# Mutating an antibody Fv against an HPr domain-containing protein

The surface that the binder covered on its target, an HPr domain-containing protein, was formed by two helical stretches and the loops beside them, with nonpolar side chains lying among acidic and basic ones. The binder was an antibody Fv. Its heavy and light chains are marked HC and LC, and residues are numbered sequentially along each chain shown, without an antibody numbering scheme.

Target sequence: MRTKQVDIYQRYTPIPIAVLITAANCFDCDIYIDNGKSKVNVKNYDEMKKGLVTRNRNLLFYFDGKDEKAAEGRIEMLFQP

Starting design: VH: QVQLQESGPGLVKPSETLSLTCTVSGFSIRLSEWHWVRQAPGKGLEWLGVITAFGFQYYNTPFTSRLTISVDTSKNQFSLKLSSVTAADTAVYYCARLQGGYFHHWGQGTLVTVSS VL: EIVLTQSPDFQSVTPKEKVTITCRASQSVDFVLHWYQQKPDQSPKLLIKHATDSVSGIPSRFSGSGSGTDFTLTINSLEAEDAATYYCQQTAELPYTFGQGTKLEIK

A model of the two together, with the target as the first chain:
């Protein structure tokens, strides 16, 4: 299992959840976000829609599976300015 | 059932632009990565590039100056344009859907011949 | 860019024998290596995903092993219909790359 913390204000405009869901579905591993209250499955539209109501500036991503390193790299790319 | 189908001219003159379209049915183009792969006659598979409906795109290094991939969400299609073609660009062109890290869905392929 | 080198380029094999095909990556791809079968005039068909994982609808005689840089596709009891070209592919990092292919023929 790998983890990655991302500052959601590193970009001027927040990334739409559809972009994150599409990227996550490129990978076989489990991908979820801890939003400070619960773990949100990044591949699930309904969970993402409800679960990204957070006041935290930083999101903690979890990656668990055979391609977890590749998935972490892709998510990191999406949050680059 | 997800299906992909390539379409476009089978013959293109040297120095002109090769243009192909992949029509996606049974699945929304907004929900996956969409790829182009080609295969010259008797040769191996060559990955060309990827696009998503949200502006992510990446082209294989040899093609960065000649290749454009685009998406039309209203038609559920994505397209390839390869400029300044030569005989070396003669190949079967495949579109493919990436899901779960691998290509499970492929188009049937379309042969494009570059000839005078 | 990650280069995948397959071995052998070509192999002529007898039915019912065991066949192994190797793929070597120029740098680690962890488990993010897939195997495809391609018959003449057909699209590639996924056989093995993530080095070792089975694919629904693929005969159990096909198996994969390895991680990191060295990978093997095994056909445990070759059948005549397995005459094809086999490709490894990595999707660990962009640009995605394929091995050069291994052509199997039946004696």

All structures and binding outcomes here were computed predictions, with no affinity measurements behind them.

In the starting model, HC Phe54 lay against target Ala18 and Val19, and HC Phe56 against target Arg74 and Met77. HC Glu33 formed a salt bridge with target Arg74, the CDR-H3 backbone hydrogen-bonded to target Asn25 and Cys26, and the LC gathered around target Lys66 and Asp67. Each variant was made from the current lead, meaning the best design up to that point.

## LC Phe31Tyr

Carrying LC Phe31Tyr, the binder was predicted to be unchanged in binding relative to the starting design. This CDR-L1 residue rested against target Lys66 with either ring, and the added hydroxyl found no steady hydrogen-bond partner on the target. Elsewhere, a backbone hydrogen bond between HC Arg30 and target Thr22 disappeared without evident cost. The mutation was not kept.

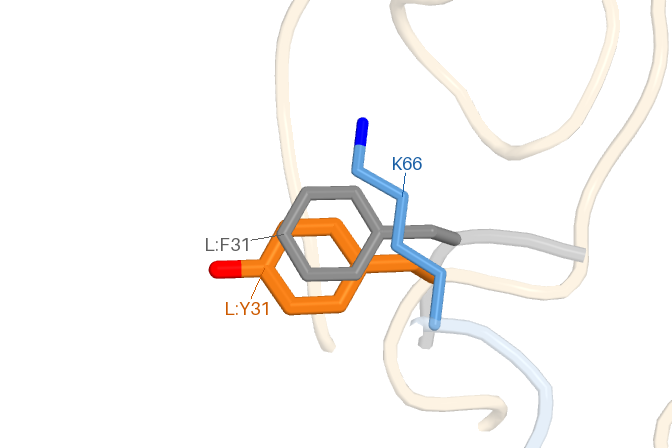
LC Phe31Tyr beside target Lys66, with the old side chain in gray, the new one in orange and the target residue in blue. Only one of the repeated predictions is pictured each time, with dashes for its possible hydrogen bonds; a bond that most other predictions lack is treated as absent in the text.

## HC His104Leu

Relative to the current lead, HC His104Leu was expected to bind about the same. Neither histidine nor leucine made steady contact with the target from this CDR-H3 position, which probably explains why exchanging a polar ring for a hydrocarbon side chain mattered so little. Histidine stayed.

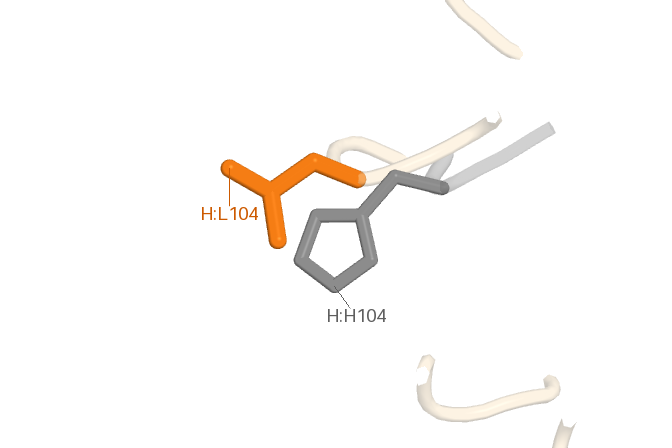
HC His104Leu, with no target residue close enough to be drawn.

## LC Phe31Glu

The modeled complex suggested that LC Phe31Glu, versus the current lead, did not change binding. Glutamate lay along target Lys66 as phenylalanine had. An acid beside a lysine can form a salt bridge, but none appeared here, and that lysine already had an acidic partner in LC Asp53. The aromatic ring seemed dispensable, but replacing it brought no advantage, and the starting design remained the lead.

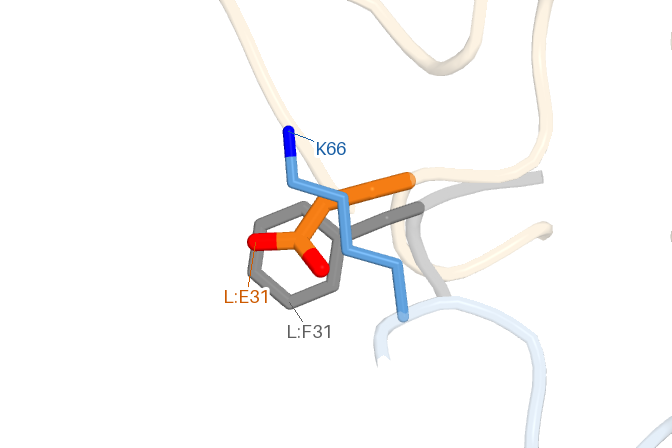
LC Phe31Glu beside target Lys66.

## HC Thr52Ser

Next to the current lead, the HC Thr52Ser variant was predicted to bind the target better. Threonine at this CDR-H2 position had only grazed target Thr22, and serine had no steady target contact at all, so the contacts did not explain the gain. Serine keeps the hydroxyl but lacks the branching methyl group, which may have let the loop settle more comfortably. This variant became the current lead.

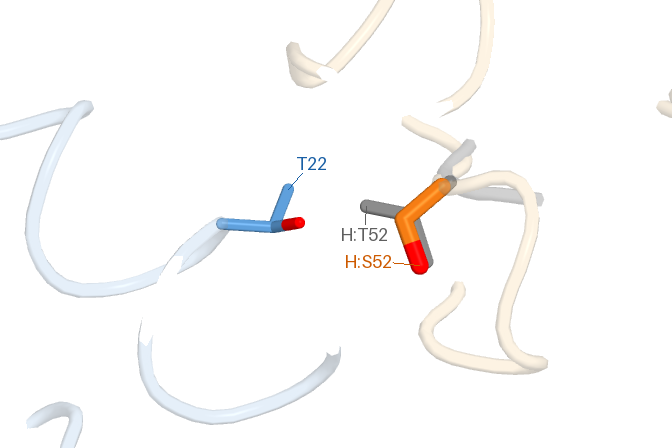
HC Thr52Ser with target Thr22.

## HC Gly101Leu

With HC Gly101Leu, the binder was impaired in predicted binding compared with the current lead. Glycine in this CDR-H3 position formed a main-chain hydrogen bond with the backbone of target Cys26. Leucine preserved it and added side-chain contact with target Phe27 and Asp67. Elsewhere, LC Lys49 gained a salt bridge to target Asp28, while HC Phe56 lost contact with target Met77.

Those shifts suggested that the bulky side chain fitted only by disturbing the way the Fv sat on the target. New contacts alone did not make a better design, and the mutation was dropped.

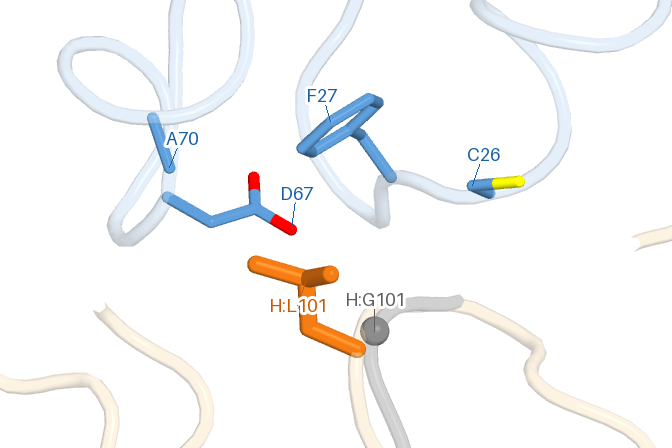
HC Gly101Leu with target Cys26, Phe27, Asp67 and Ala70.

## HC Phe54Met

HC Phe54Met probably bound about as well as the current lead, according to the prediction. Phenylalanine in CDR-H2 covered target Ala18 and Val19, and methionine covered the same residues while also reaching Thr22. A flexible nonpolar chain could apparently stand in for the ring on this helical patch, though the extra reach brought no benefit. Phenylalanine was retained.

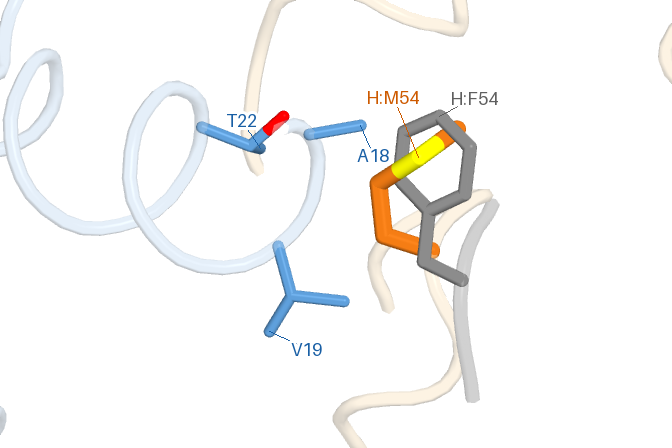
HC Phe54Met with target Ala18, Val19 and Thr22.

## LC Phe31Tyr on the HC Ser52 background

Modeling indicated that LC Phe31Tyr left binding unchanged against the current lead, which now carried HC Ser52. Tyrosine again took over the contact that phenylalanine made with target Lys66. Across the interface, HC Phe56 picked up contact with target Leu78, but no advantage followed, and the mutation was not carried forward.

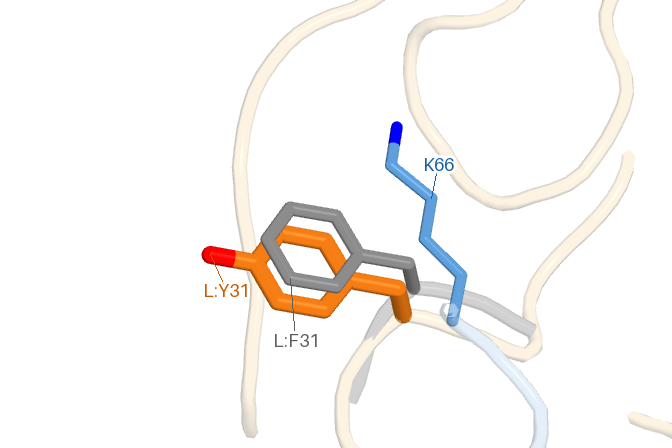
LC Phe31Tyr next to target Lys66.

## HC Gln99Asp

Set beside the current lead, the HC Gln99Asp variant was computed to bind equally well. Glutamine in CDR-H3 had brushed target Asn25 and Cys26, while the shorter aspartate brushed only Asn25 and formed no salt bridge. HC Phe56 gained contact with target Leu78, whereas HC Phe54 drew away from target Val19 and LC His50 no longer nestled against target Lys66. These changes were either minor or offset one another. Glutamine stayed.

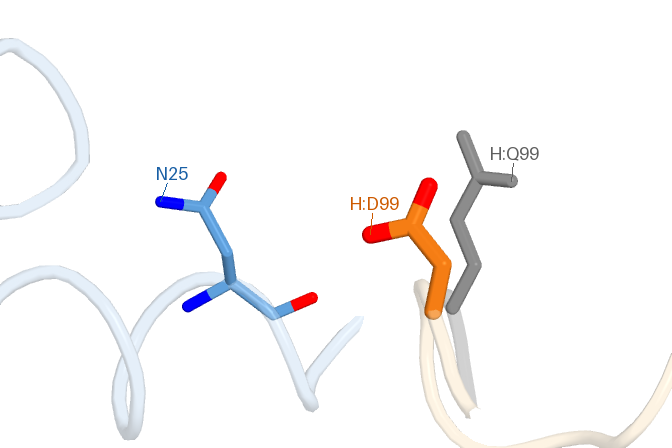
HC Gln99Asp with target Asn25.

## HC Phe54Ile

Carrying HC Phe54Ile, the binder had weaker predicted binding than the current lead. Isoleucine kept the contacts of phenylalanine with target Ala18 and Val19 and added Thr22. The tolerated methionine had met exactly the same residues, so the contacts did not account for the loss.

Shape was a plausible cause. Isoleucine branches right next to the backbone, unlike phenylalanine or methionine, and may have suited the loop or the helix face less well. The mutation was discarded.

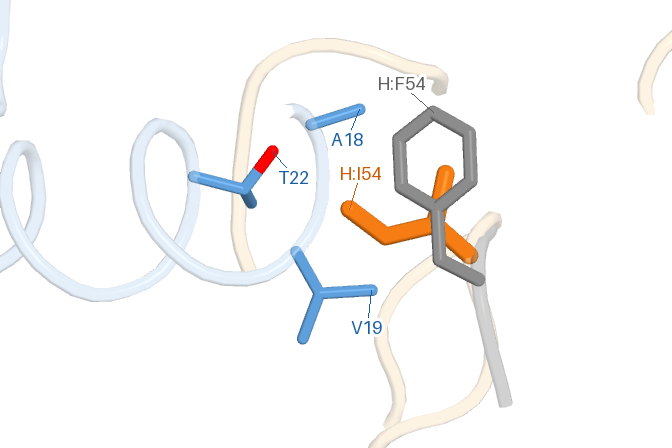
HC Phe54Ile with target Ala18, Val19 and Thr22.

## HC Tyr58Phe

Compared with the current lead, HC Tyr58Phe was expected to bind much the same. This CDR-H2 tyrosine made only glancing contact with target Met77, and phenylalanine had no steady contact. The hydroxyl appeared to contribute little in this background, but nothing was gained by removing it, so tyrosine remained.

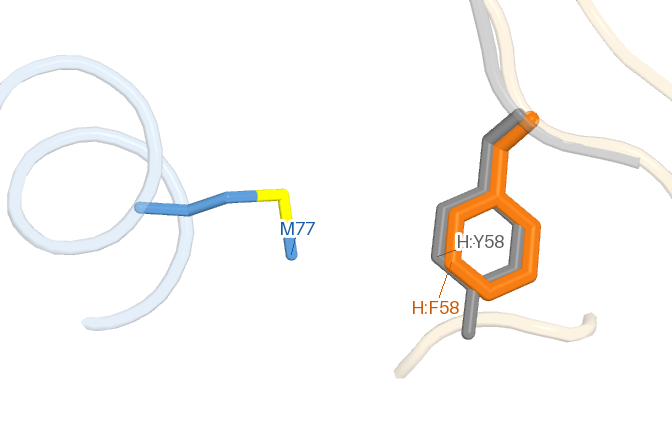
HC Tyr58Phe with target Met77.

## LC Asp30Glu

The modeled complex suggested that LC Asp30Glu neither tightened nor loosened binding relative to the current lead. Aspartate in CDR-L1 just reached target Lys66 and Lys69. Glutamate, longer by a methylene group, settled against Lys69 without forming a salt bridge, while LC His50 lost its close fit against target Lys66. One contact may simply have been traded for another. The lead stayed as it was.

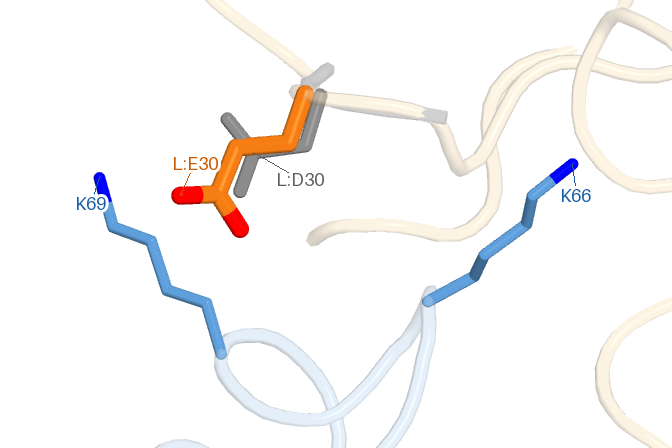
LC Asp30Glu with target Lys66 and Lys69.

## LC Ala92Val

Next to the current lead, the LC Ala92Val variant bound the target better in the prediction. Alanine in CDR-L3 had scarcely reached target Ala70, whereas valine sat against both Lys69 and Ala70. Other contacts formed too: LC Asp30 with target Lys69, LC Val32 with target Ala70, and HC Phe56 with target Leu78. HC Phe54 lost contact with target Val19.

An alanine on a helix leaves room for a partner's side chain, and the hydrocarbon stem of a neighboring lysine offers further nonpolar surface. Valine probably filled that space and helped the surrounding loops close in. The variant became the current lead, carrying both HC Thr52Ser and LC Ala92Val.

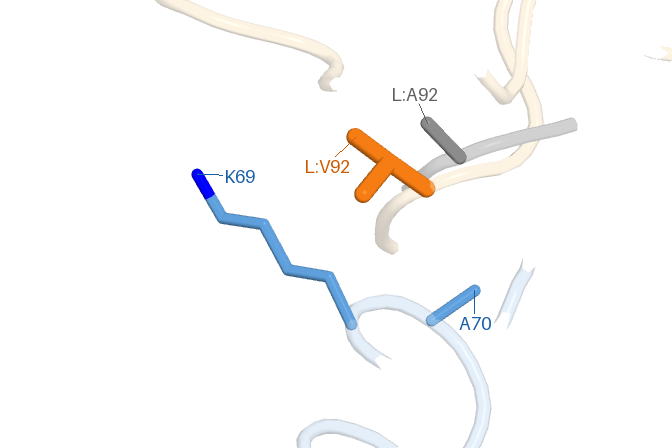
LC Ala92Val with target Lys69 and Ala70.

## HC Arg30Thr

With HC Arg30Thr, the binder was unchanged in computed binding relative to the current lead. By this stage the CDR-H1 arginine only skimmed target Thr22, and threonine did likewise. Neither the length nor the positive charge of arginine seemed important at this edge of the interface. The mutation was not adopted.

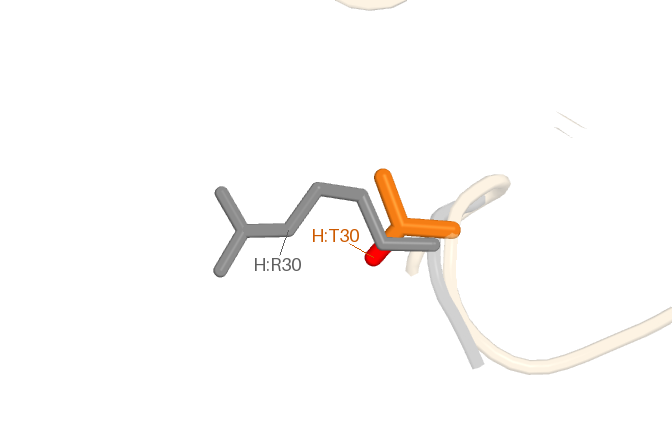
HC Arg30Thr, with no target residue near enough to be drawn.

## LC Phe31Tyr on the HC Ser52, LC Val92 background

Relative to the current lead, LC Phe31Tyr was predicted to bind about the same. Both rings leaned on target Lys66, and no other contacts changed. The closer fit around LC Val92 had apparently created no use for the hydroxyl, and phenylalanine was kept.

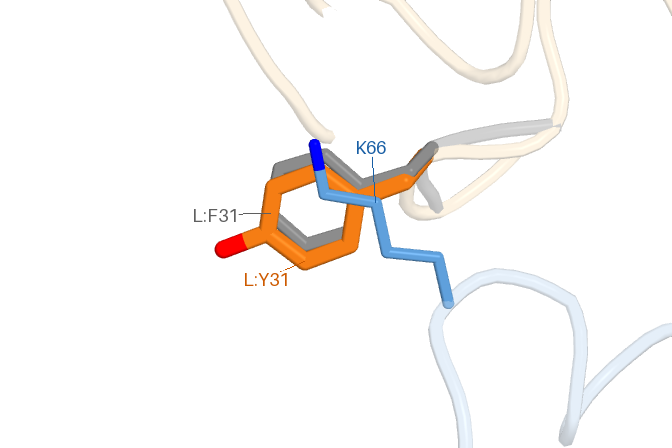
LC Phe31Tyr with target Lys66.

## HC Gly100Lys

Modeling suggested that HC Gly100Lys, versus the current lead, did not alter binding. In the lead, this CDR-H3 glycine made a main-chain hydrogen bond to the backbone of target Cys26. Lysine gave up that bond and instead lay against target Asp28, forming a salt bridge with it. The hydrogen bond from LC Tyr96 to target Arg74 was also lost.

Surface salt bridges often yield little, because both charges are already well solvated by water, and this one may only have made up for the lost hydrogen bonds. Glycine was retained.

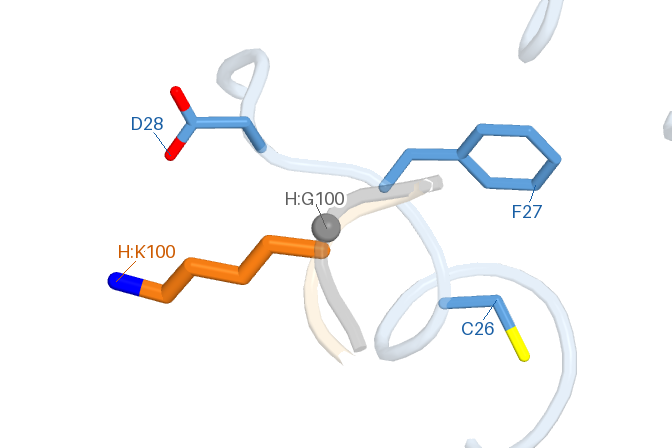
HC Gly100Lys with target Cys26, Phe27 and Asp28.

## HC Gly101Ala

Against the current lead, the HC Gly101Ala variant was computed to bind better. Alanine kept the glycine's backbone hydrogen bond to target Cys26 and added contact with target Phe27 and Asp67, although LC His50 lost its backbone hydrogen bond to target Lys66.

Leucine had reached the same target residues in an earlier lead and fared worse, but with alanine HC Phe56 stayed on target Met77. The likely reading was a small space that accepted a methyl group and was crowded by a much larger side chain. The mutation was carried forward.

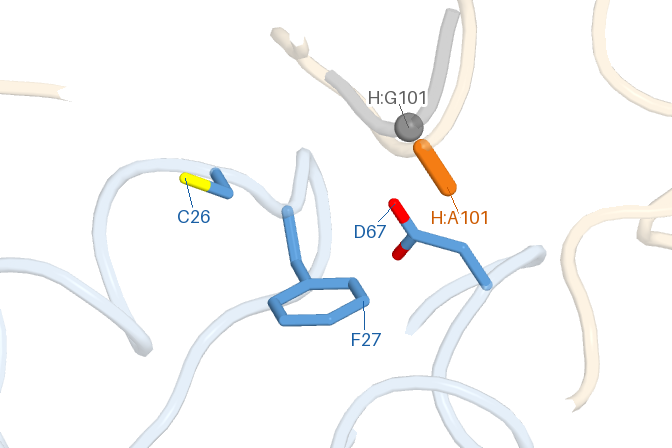
HC Gly101Ala with target Cys26, Phe27 and Asp67.

## HC Arg30Thr on the HC Ala101 background

Carrying HC Arg30Thr, the binder matched the current lead in predicted binding. Arginine and threonine were again only in marginal contact with target Thr22. HC Phe54 regained contact with target Val19, which had come and gone in other variants without tracking their outcomes. Arginine stayed.

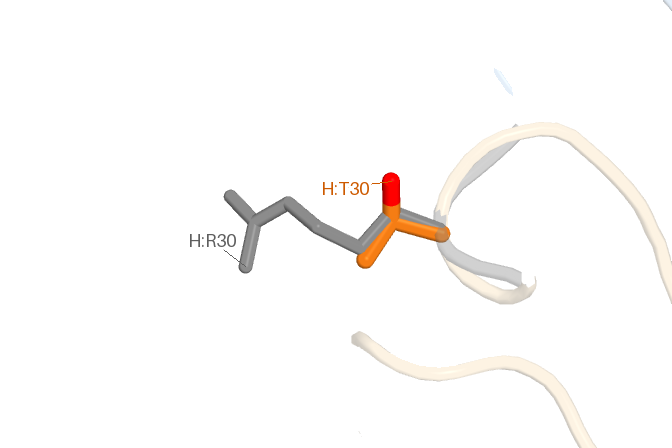
HC Arg30Thr, with no target residue within drawing distance.

## HC Leu31Gly

HC Leu31Gly was expected to bind about as well as the current lead. This CDR-H1 leucine lightly touched target Thr22, and glycine had no steady contact. Elsewhere, LC Asp53 fitted less closely against target Lys66. Since the whole side chain could be removed without a predicted penalty, it probably contributed little to the interface. The mutation was not kept.

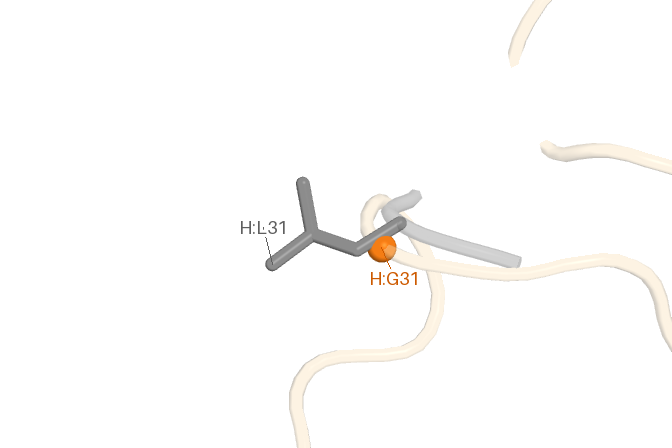
HC Leu31Gly, with no target residue close enough to be shown.

## HC Thr52Ser, HC Gly101Ala and LC Ala92Val together

The best design overall carried HC Thr52Ser, HC Gly101Ala and LC Ala92Val. It was predicted to bind far better than the starting design, and its interface was modeled with confidence.

Final design: VH: QVQLQESGPGLVKPSETLSLTCTVSGFSIRLSEWHWVRQAPGKGLEWLGVISAFGFQYYNTPFTSRLTISVDTSKNQFSLKLSSVTAADTAVYYCARLQGAYFHHWGQGTLVTVSS VL: EIVLTQSPDFQSVTPKEKVTITCRASQSVDFVLHWYQQKPDQSPKLLIKHATDSVSGIPSRFSGSGSGTDFTLTINSLEAEDAATYYCQQTVELPYTFGQGTKLEIK

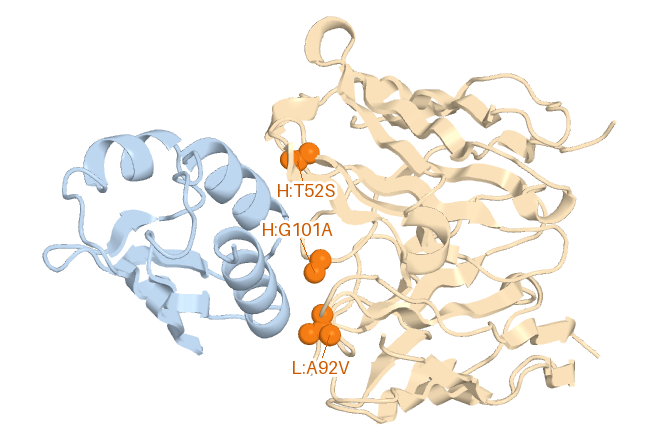
The whole final complex, with the target in pale blue, the binder in pale orange and the side chains that differ from the start as orange spheres.

## What this target wanted from a binder

The predictions favored small adjustments of fit around an existing set of contacts. At target Cys26, the backbones of HC Gly100 and Ala101 supplied hydrogen bonds, supported by the side chains of HC Glu33 and Leu98. Basic target residues met an acid and a hydroxyl: Arg74 paired with HC Glu33 and LC Tyr96, and Lys66 with LC Asp53 and Thr52. LC His50 and Val32 covered the area around target Asp67. HC Phe56, HC Tyr58 and LC Leu94 shielded target Met77, with HC Phe56 also reaching Leu78. Most of these binder positions were never mutated, so their importance was inferred from the modeled structure alone.

The clearest predicted preferences were for alanine at HC 101 against target Phe27 and Asp67, valine at LC 92 against target Lys69 and Ala70, and serine over threonine at HC 52. At HC 54, facing target Ala18, either phenylalanine or methionine served.

The predictions argued against bulky leucine at HC 101 and beta-branched isoleucine at HC 54, even though both added contacts. They gave no reward for new charges at LC 31, HC 99 or HC 100, a longer acid at LC 30, or the changes tried at peripheral HC 30, 31 and 104. What they favored most consistently was a modest nonpolar side chain sized to the available space, with the CDR-H3 backbone still bonded to the target.